# Nanobody substitutions at a reverse transcriptase domain protein interface

The target was the Reverse transcriptase domain, Reverse transcriptase zinc-binding domain protein from Asteroideae.

Target sequence, possibly a single domain: MRGPQSSVGRFGFRWSKCNIFMWRAYLDRLPTKMALLRRNITVDNQSCAWCESNEETIEHILTGCGISAGIWNALSRWCRFPGMFVFHAHDLVEMHEHCGAFGIKKMVLHGIIIIACWRMWRARNEKKFSNKDPNVVEMVADIKTLGFLWYKDRFKQGVVDWDRWCTFDLL

Starting nanobody (VHH), numbered sequentially rather than by an antibody scheme: EVQLVESGGGLVQPGRSLTLSCAASGFTVSENVVGWYRQAPGKQRELVAAIRNEVTLYADSVKGRFTISRDNAKNSIYLQMNSLRPEDTALYYCAAWPFDDFLGKYWGQGTQVTVSS

Co-folded model of the target and the binder:
Amino acid sequence: MRGPQSSVGRFGFRWSKCNIFMWRAYLDRLPTKMALLRRNITVDNQSCAWCESNEETIEHILTGCGISAGIWNALSRWCRFPGMFVFHAHDLVEMHEHCGAFGIKKMVLHGIIIIACWRMWRARNEKKFSNKDPNVVEMVADIKTLGFLWYKDRFKQGVVDWDRWCTFDLL
Amino acid sequence: EVQLVESGGGLVQPGRSLTLSCAASGFTVSENVVGWYRQAPGKQRELVAAIRNEVTLYADSVKGRFTISRDNAKNSIYLQMNSLRPEDTALYYCAAWPFDDFLGKYWGQGTQVTVSS
């Protein structure tokens, strides 16, 4: 039987920590406040550290919070795809398949989605453990930086420089 | 614990060169994304250069003038800044995202570079 691990690995993303992260997010195995409670681990405050209006689940962190909505909106504009609609965390694994992209753009979108999810999770940890408020503009800039380094590592023969990357000019 | 310590800043005349250093501890620079950012007075912090393994990134404003490098034996990264201009005046920060650490981005305290006649 082939589980979600096979699906994530099949997408060919080389940054193994980010792949492992997406596998854990897909299985709802990240240590969110609500995941810890399901495992009988005491949690002082169940609410999302960013908005304080909803329980902290992986679903809320990646798709439901105003912070994450801002991230996806900015990425949609940068990647020039009409509204990247994210309703559930499971949709993130397949969103690149539903954007009408082909070839290298489809692979790049998949990588950007993975890096974005990873960056959002790290921002959640920064808030929880270091009390650093999230900043959508900074987070989008970080996603572009990390994405470029991943892109250049993956496509070593490519001629896309940083300036072209920032305007999503891949050809 | 992750720590980044910058050095090498100073006052220099336009057209001259300067080398910034960043000593890292708590993670290995060779395995991770590390880079240099800068913040000019009244402006937002901006990316200058980044490196992971053999892949480098340079902001357009510094491409061809600045070179990022690392020394794995000293666990350090460097920024060679040539042909300095007054607009390069800023507080320069070393930054890293250690993939083995689940916390976010780490910053040094910064080193001041001032380019003026």

All structures and binding outcomes described here were predicted by computation, and none was measured.

## CDR2 and the target's hydrophobic helical surface

Round 1 changed Leu57 to Asp in CDR2 of the starting design, the initial running best. The leucine lay against target Thr145, Phe148, Leu149 and Trp162. The substitution was predicted to weaken binding. No reliable bound arrangement emerged, plausibly because a carboxylate would have to shed water on this largely nonpolar patch without gaining a charged partner.

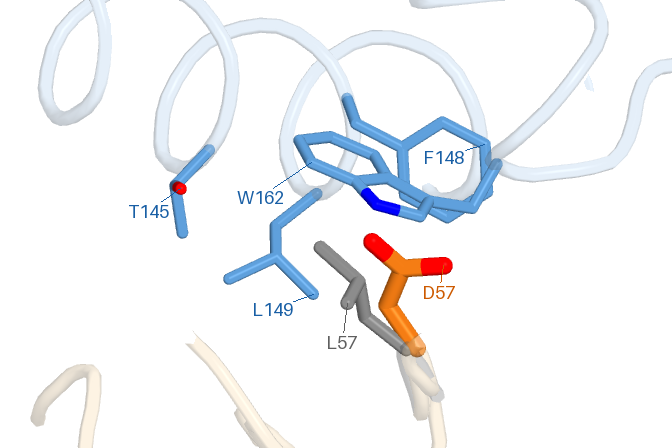
Leu57 to Asp, overlaid on the earlier pose, with the old side chain gray, the new one orange, and target Thr145, Phe148, Leu149 and Trp162 blue. Here and below, any dashes link polar atoms that lie close in one sampled model; the description keeps to bonds found in a majority of the models.

Round 2 changed Ala59 to Trp, at a CDR2 position that only grazed target Trp162. The variant underperformed the running best in silico. Its placement was uncertain, but the indole may have been too large for the available space.

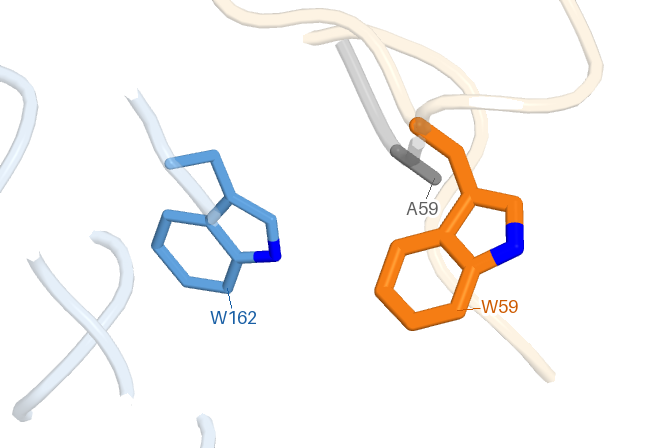
Ala59 to Trp beside target Trp162.

In round 3, Val55 to Trp replaced a CDR2 side chain nestled against target Leu149, Lys152 and Asp153. This was expected to reduce affinity. The model settled on no dependable complex, perhaps because a site fitted by compact valine could not take a bulky ring system.

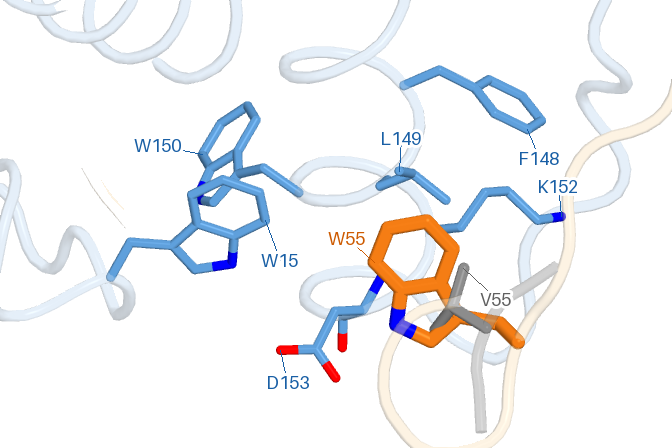
Val55 to Trp, overlaid on the earlier pose, near target Trp15, Leu149, Lys152 and Asp153.

## CDR3 and the edge of CDR2

Round 4 changed Phe102 to Val in CDR3. The phenylalanine rested on target Asn125 and Phe129, and its backbone hydrogen-bonded to Asn125. The substitution was predicted to be deleterious. The new contacts could not be established; valine's branching next to the backbone may have disfavored the local loop shape.

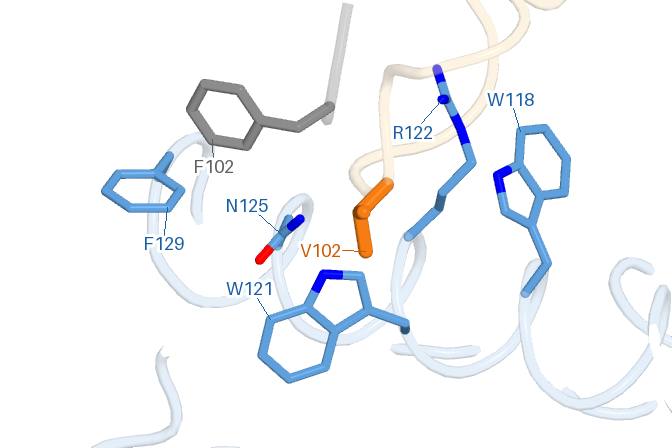
Phe102 to Val, overlaid on the earlier pose, near target Trp121, Asn125 and Phe129.

Round 5 tested Thr56 to Tyr, where CDR2 just brushed target Phe148 and Leu149. Binding was predicted to weaken. No trustworthy structure showed why, though a large ring here might have disturbed the neighboring binder residues Val55 and Leu57.

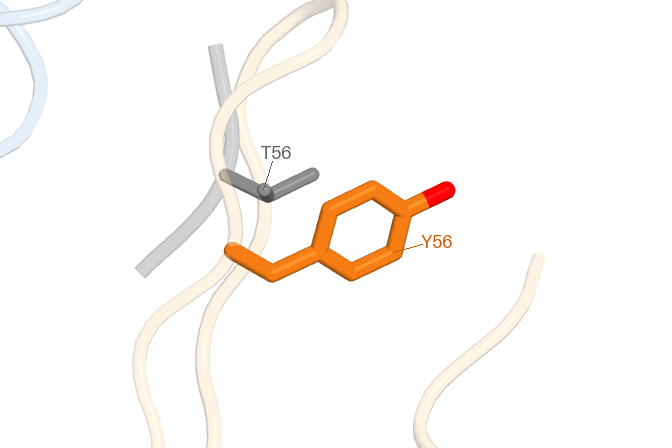
Thr56 to Tyr, with no target residue near enough to be drawn.

Leu103 to Tyr followed in round 6. This CDR3 leucine leaned on target Asn125 and Phe129, with a backbone hydrogen bond to Arg122. In silico, the variant underperformed the running best. It could not be placed reliably, and the longer, more rigid tyrosine may have fitted poorly against the target helix.

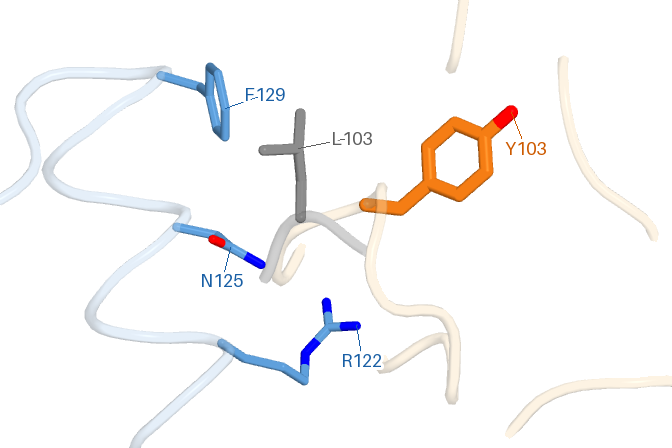
Leu103 to Tyr with target Arg122, Asn125 and Phe129.

Round 7 changed Gly104 to Arg, at a point where the CDR3 backbone hydrogen-bonded to target Arg122. Affinity was expected to fall. The bound geometry was unresolved. Glycine permits tight turns and close approach, so arginine could have distorted the loop while bringing a positive charge near target Arg122.

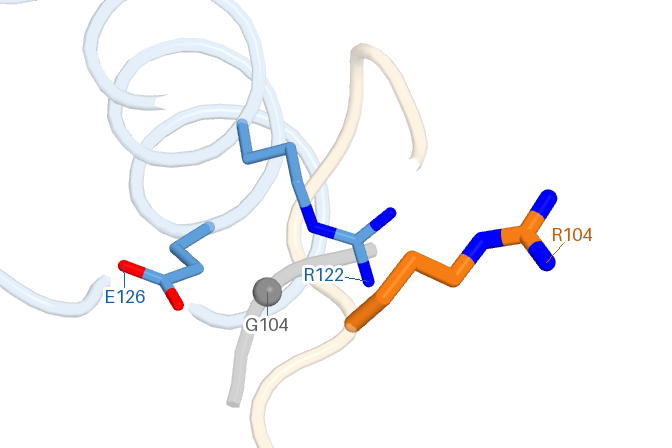
Gly104 to Arg, overlaid on the earlier pose, with target Arg122 and Glu126.

## CDR2 around target Trp15 and Leu149

Round 8 changed Arg52 to Phe in CDR2, where the arginine lay against target Trp15. The substitution was predicted to strengthen binding greatly, and the variant became the running best. Phe52 kept the Trp15 contact and also reached target Arg14, Leu149 and Asp153. A neutral ring probably suited the nonpolar surface of Trp15 and Leu149 better than a positive side chain near Arg14.

Elsewhere, binder Asn53 gained a hydrogen bond to target Asp153, binder Phe99 met target Cys18, and binder Phe102 met target Trp121. Binder Leu103 lost its backbone bond to target Arg122. Part of the benefit may therefore have come from a wider settling of the interface.

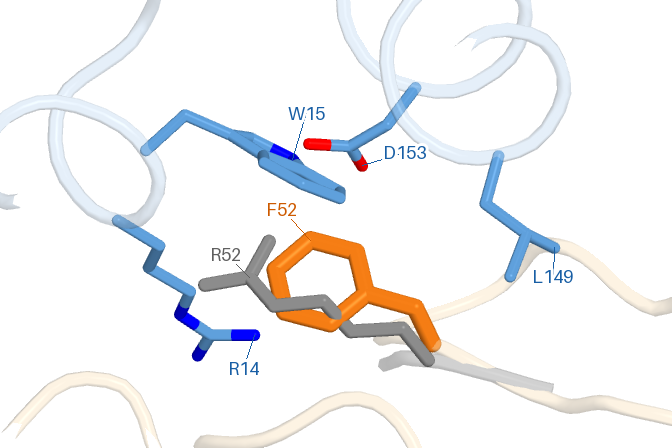
Arg52 to Phe among target Arg14, Trp15, Leu149 and Asp153.

With Phe52 carried forward, round 9 changed Leu57 to Trp. The leucine now touched target Thr145, Phe148 and Trp162. The variant underperformed the running best in silico by a wide margin.

Tryptophan touched the same residues, but binder Phe52 lost contact with target Leu149, binder Trp97 with target Asp142, and the binder Asp101 backbone with target Arg122. New interactions joined binder Tyr37, Asp101 and Tyr106 to target Asp142, Arg24 and Arg122, respectively. The larger ring probably shifted the nanobody into a poorer fit that these additions could not offset.

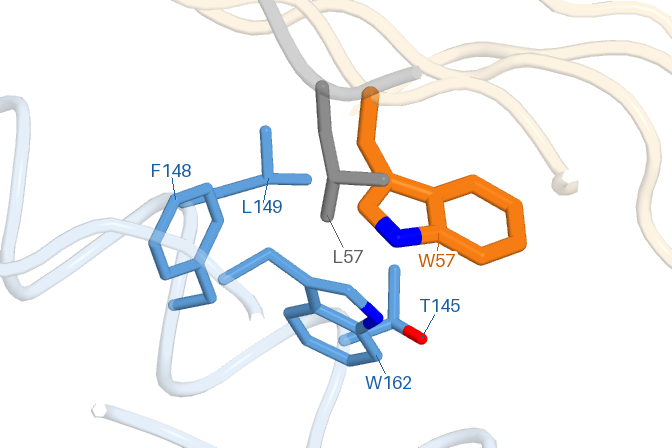
Leu57 to Trp with target Thr145, Phe148, Leu149 and Trp162.

## CDR3 near target Lys17 and Trp121

Round 10 changed Asp100 to Gln, replacing the CDR3 partner in a salt bridge with target Lys17. This was predicted to be strongly deleterious. No reliable complex was obtained, but neutral glutamine cannot form a salt bridge, suggesting that the charge pair was an important anchor.

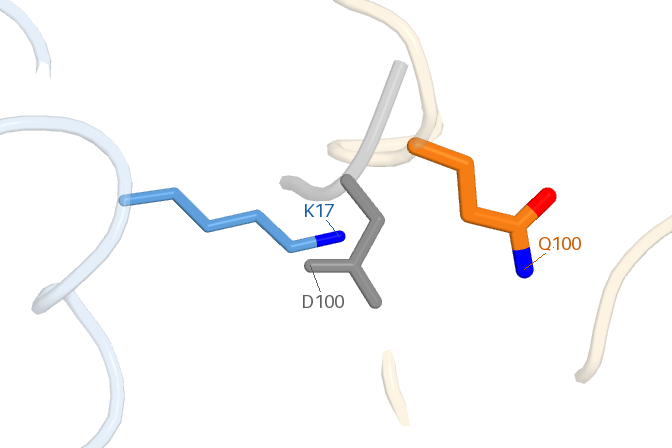
Asp100 to Gln beside target Lys17.

Round 11 changed Phe102 to Asp. In the running best, the ring contacted target Phe21 and Trp121, and the backbone bonded to Asn125. The substitution was expected to enhance affinity, and it joined Phe52 in the running best.

Asp102 kept the backbone bond and still lay against Trp121, now also hydrogen-bonding to it, while the Phe21 contact disappeared. The polar interaction may explain why aspartate fared differently from valine, whose side chain cannot hydrogen-bond, although valine was tested before Phe52 was present.

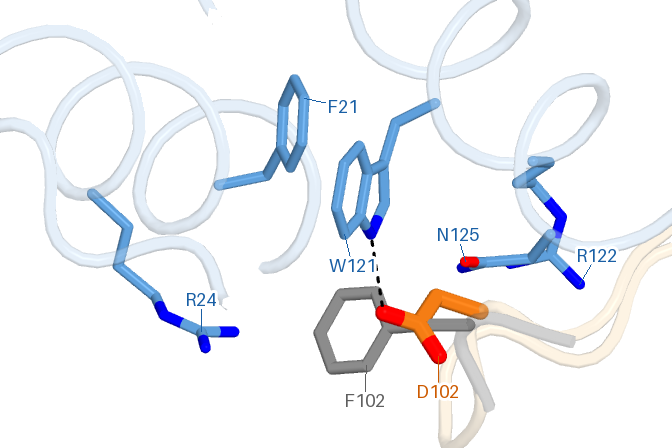
Phe102 to Asp with target Phe21, Arg24, Trp121, Arg122 and Asn125.

## CDR2 and CDR3 along target Asp142 to Asp153

In round 12, Asn53 to Ser shortened a CDR2 residue that hydrogen-bonded to target Arg14 and Asp153. The change was predicted to be neutral and was not kept. Serine made only glancing contact with either residue, so those bonds probably contributed little, as often happens where water can substitute.

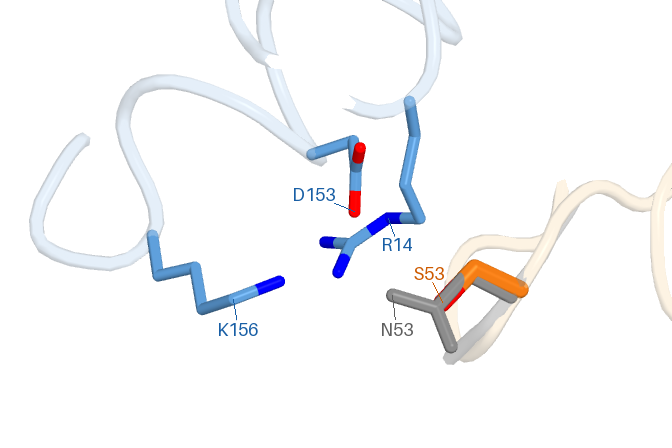
Asn53 to Ser near target Arg14, Asp153 and Lys156.

Round 13 changed Leu57 to Tyr on the patch formed by target Thr145, Phe148 and Trp162. The prediction was for weaker binding. Tyrosine retained those neighbors, and binder Trp97 gained contact with target Trp118 and Arg122. However, binder Val33 left target Leu149, binder Asn53 lost its bond to target Arg14, and binder Lys105 approached the similarly charged target Arg119. Together with aspartate and tryptophan, this suggested that position 57 needed a nonpolar side chain of moderate size.

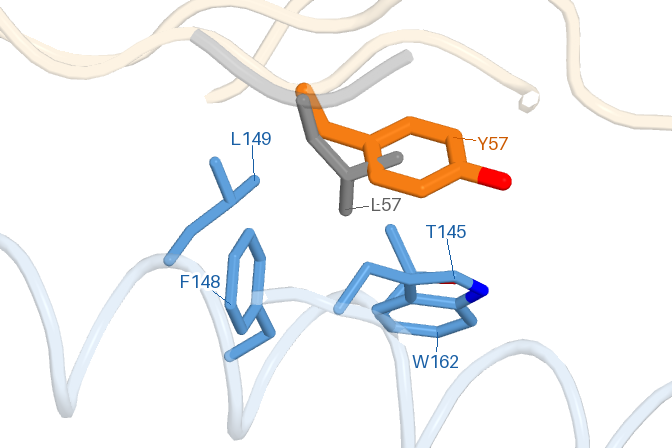
Leu57 to Tyr with target Thr145, Phe148, Leu149 and Trp162.

Round 14 changed Lys105 to Ser in CDR3. The lysine formed a salt bridge with target Asp142 and a backbone hydrogen bond with Glu126. The variant underperformed the running best in silico. Serine kept the backbone bond and added a side-chain bond to Glu126, but the Asp142 bridge vanished, as did one between binder Asp101 and target Arg122. The new bond apparently could not replace the charge pairing.

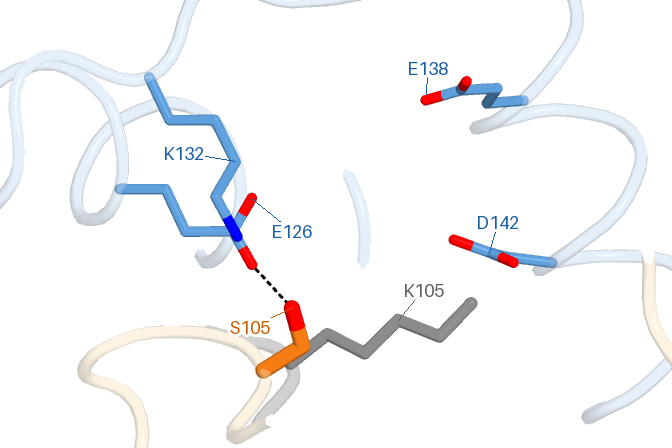
Lys105 to Ser with target Glu126, Lys132, Glu138 and Asp142.

Thr56 to Ser, in round 15, trimmed a CDR2 residue that only skimmed target Phe148. Affinity was expected to stay about the same, and the running best kept threonine. Serine skimmed Phe148 too, suggesting that the missing methyl group mattered little.

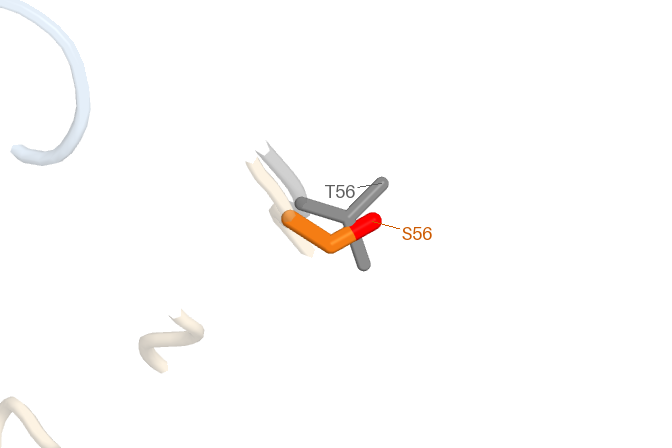
Thr56 to Ser, with no target residue close enough to appear.

Round 16 changed Asn53 to Gly, removing the side chain that bonded to target Arg14 and Asp153. This was predicted to be neutral, leaving the running best unchanged. Glycine made no consistent target contact, supporting the inference that the asparagine's bonds were dispensable.

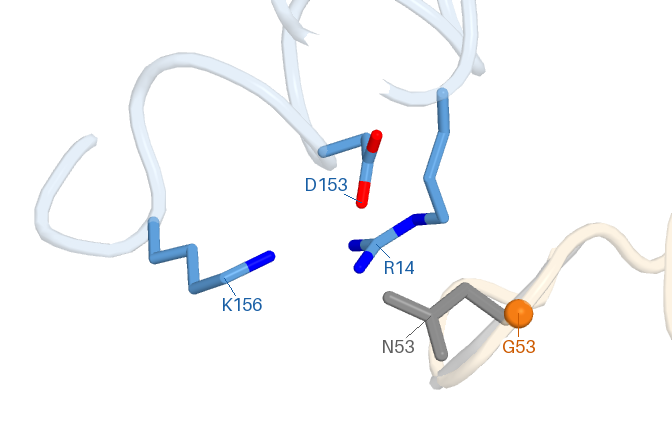
Asn53 to Gly near target Arg14, Asp153 and Lys156.

## Nonpolar contacts near target Trp118 and Leu149

Round 17 changed Phe99 to Tyr in CDR3, where the ring sat among target Trp15, Lys17, Cys18 and Trp118. The substitution was predicted to be deleterious. Tyrosine retained Lys17 and Trp118 but lost Trp15 and Cys18, possibly because accommodating its hydroxyl displaced the ring.

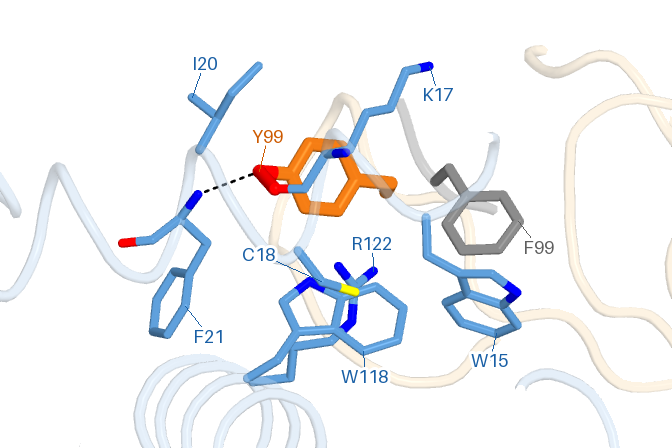
Phe99 to Tyr among target Trp15, Lys17, Cys18 and Trp118.

Round 18 changed Ala50 to Asp, at a CDR2 position in faint contact with target Thr145 and Leu149. It was expected to reduce affinity. Aspartate pressed against Leu149, and the binder's framework Leu47 lost contact with Thr145. Although binder Asn53 gained packing against target Arg14, and binder Trp97 against target Trp118 and Arg122, placing a charge against leucine probably cost more.

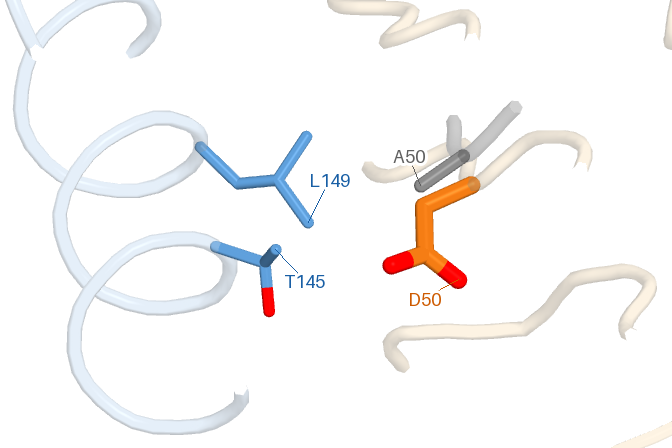
Ala50 to Asp with target Thr145 and Leu149.

## The whole interface

The overall best design carried Arg52 to Phe and Phe102 to Asp, and it far outperformed the starting nanobody in silico.

Its sequence: EVQLVESGGGLVQPGRSLTLSCAASGFTVSENVVGWYRQAPGKQRELVAAIFNEVTLYADSVKGRFTISRDNAKNSIYLQMNSLRPEDTALYYCAAWPFDDDLGKYWGQGTQVTVSS

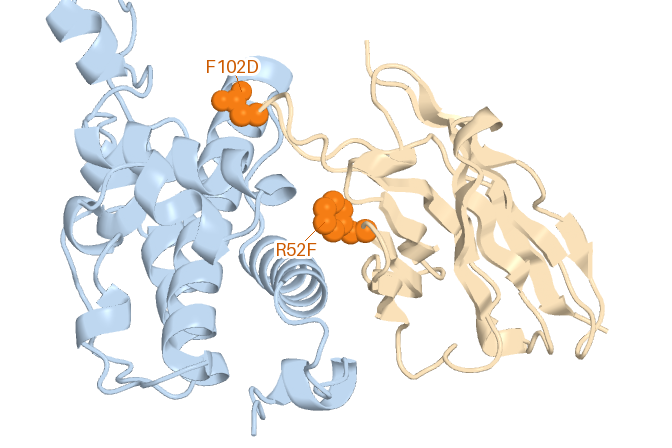
The final complex, with the target pale blue, the binder pale orange, and the substituted side chains Phe52 and Asp102 as orange spheres.

In CDR2, the predictions favored closely fitted nonpolar side chains: phenylalanine at 52 against target Trp15 and Leu149, compact valine at 55, and leucine at 57 against target Thr145, Phe148 and Trp162. Binder Val33, Leu47 and Trp97 extended this packing but were never varied. Positions 53 and 56 tolerated smaller residues.

In CDR3, they favored phenylalanine at 99, leucine at 103 and glycine at 104, alongside specific polar pairings: binder Asp100 with target Lys17, binder Asp102 with target Trp121, and binder Lys105 with target Asp142. The loop's backbone also bonded to target Arg122, Asn125 and Glu126.

The predictions disfavored negative charge at binder positions 50 and 57, larger aromatics at 55, 56, 57, 59 and 103, a ring hydroxyl at 99, valine at 102, arginine at 104, and loss of the salt bridges at 100 and 105.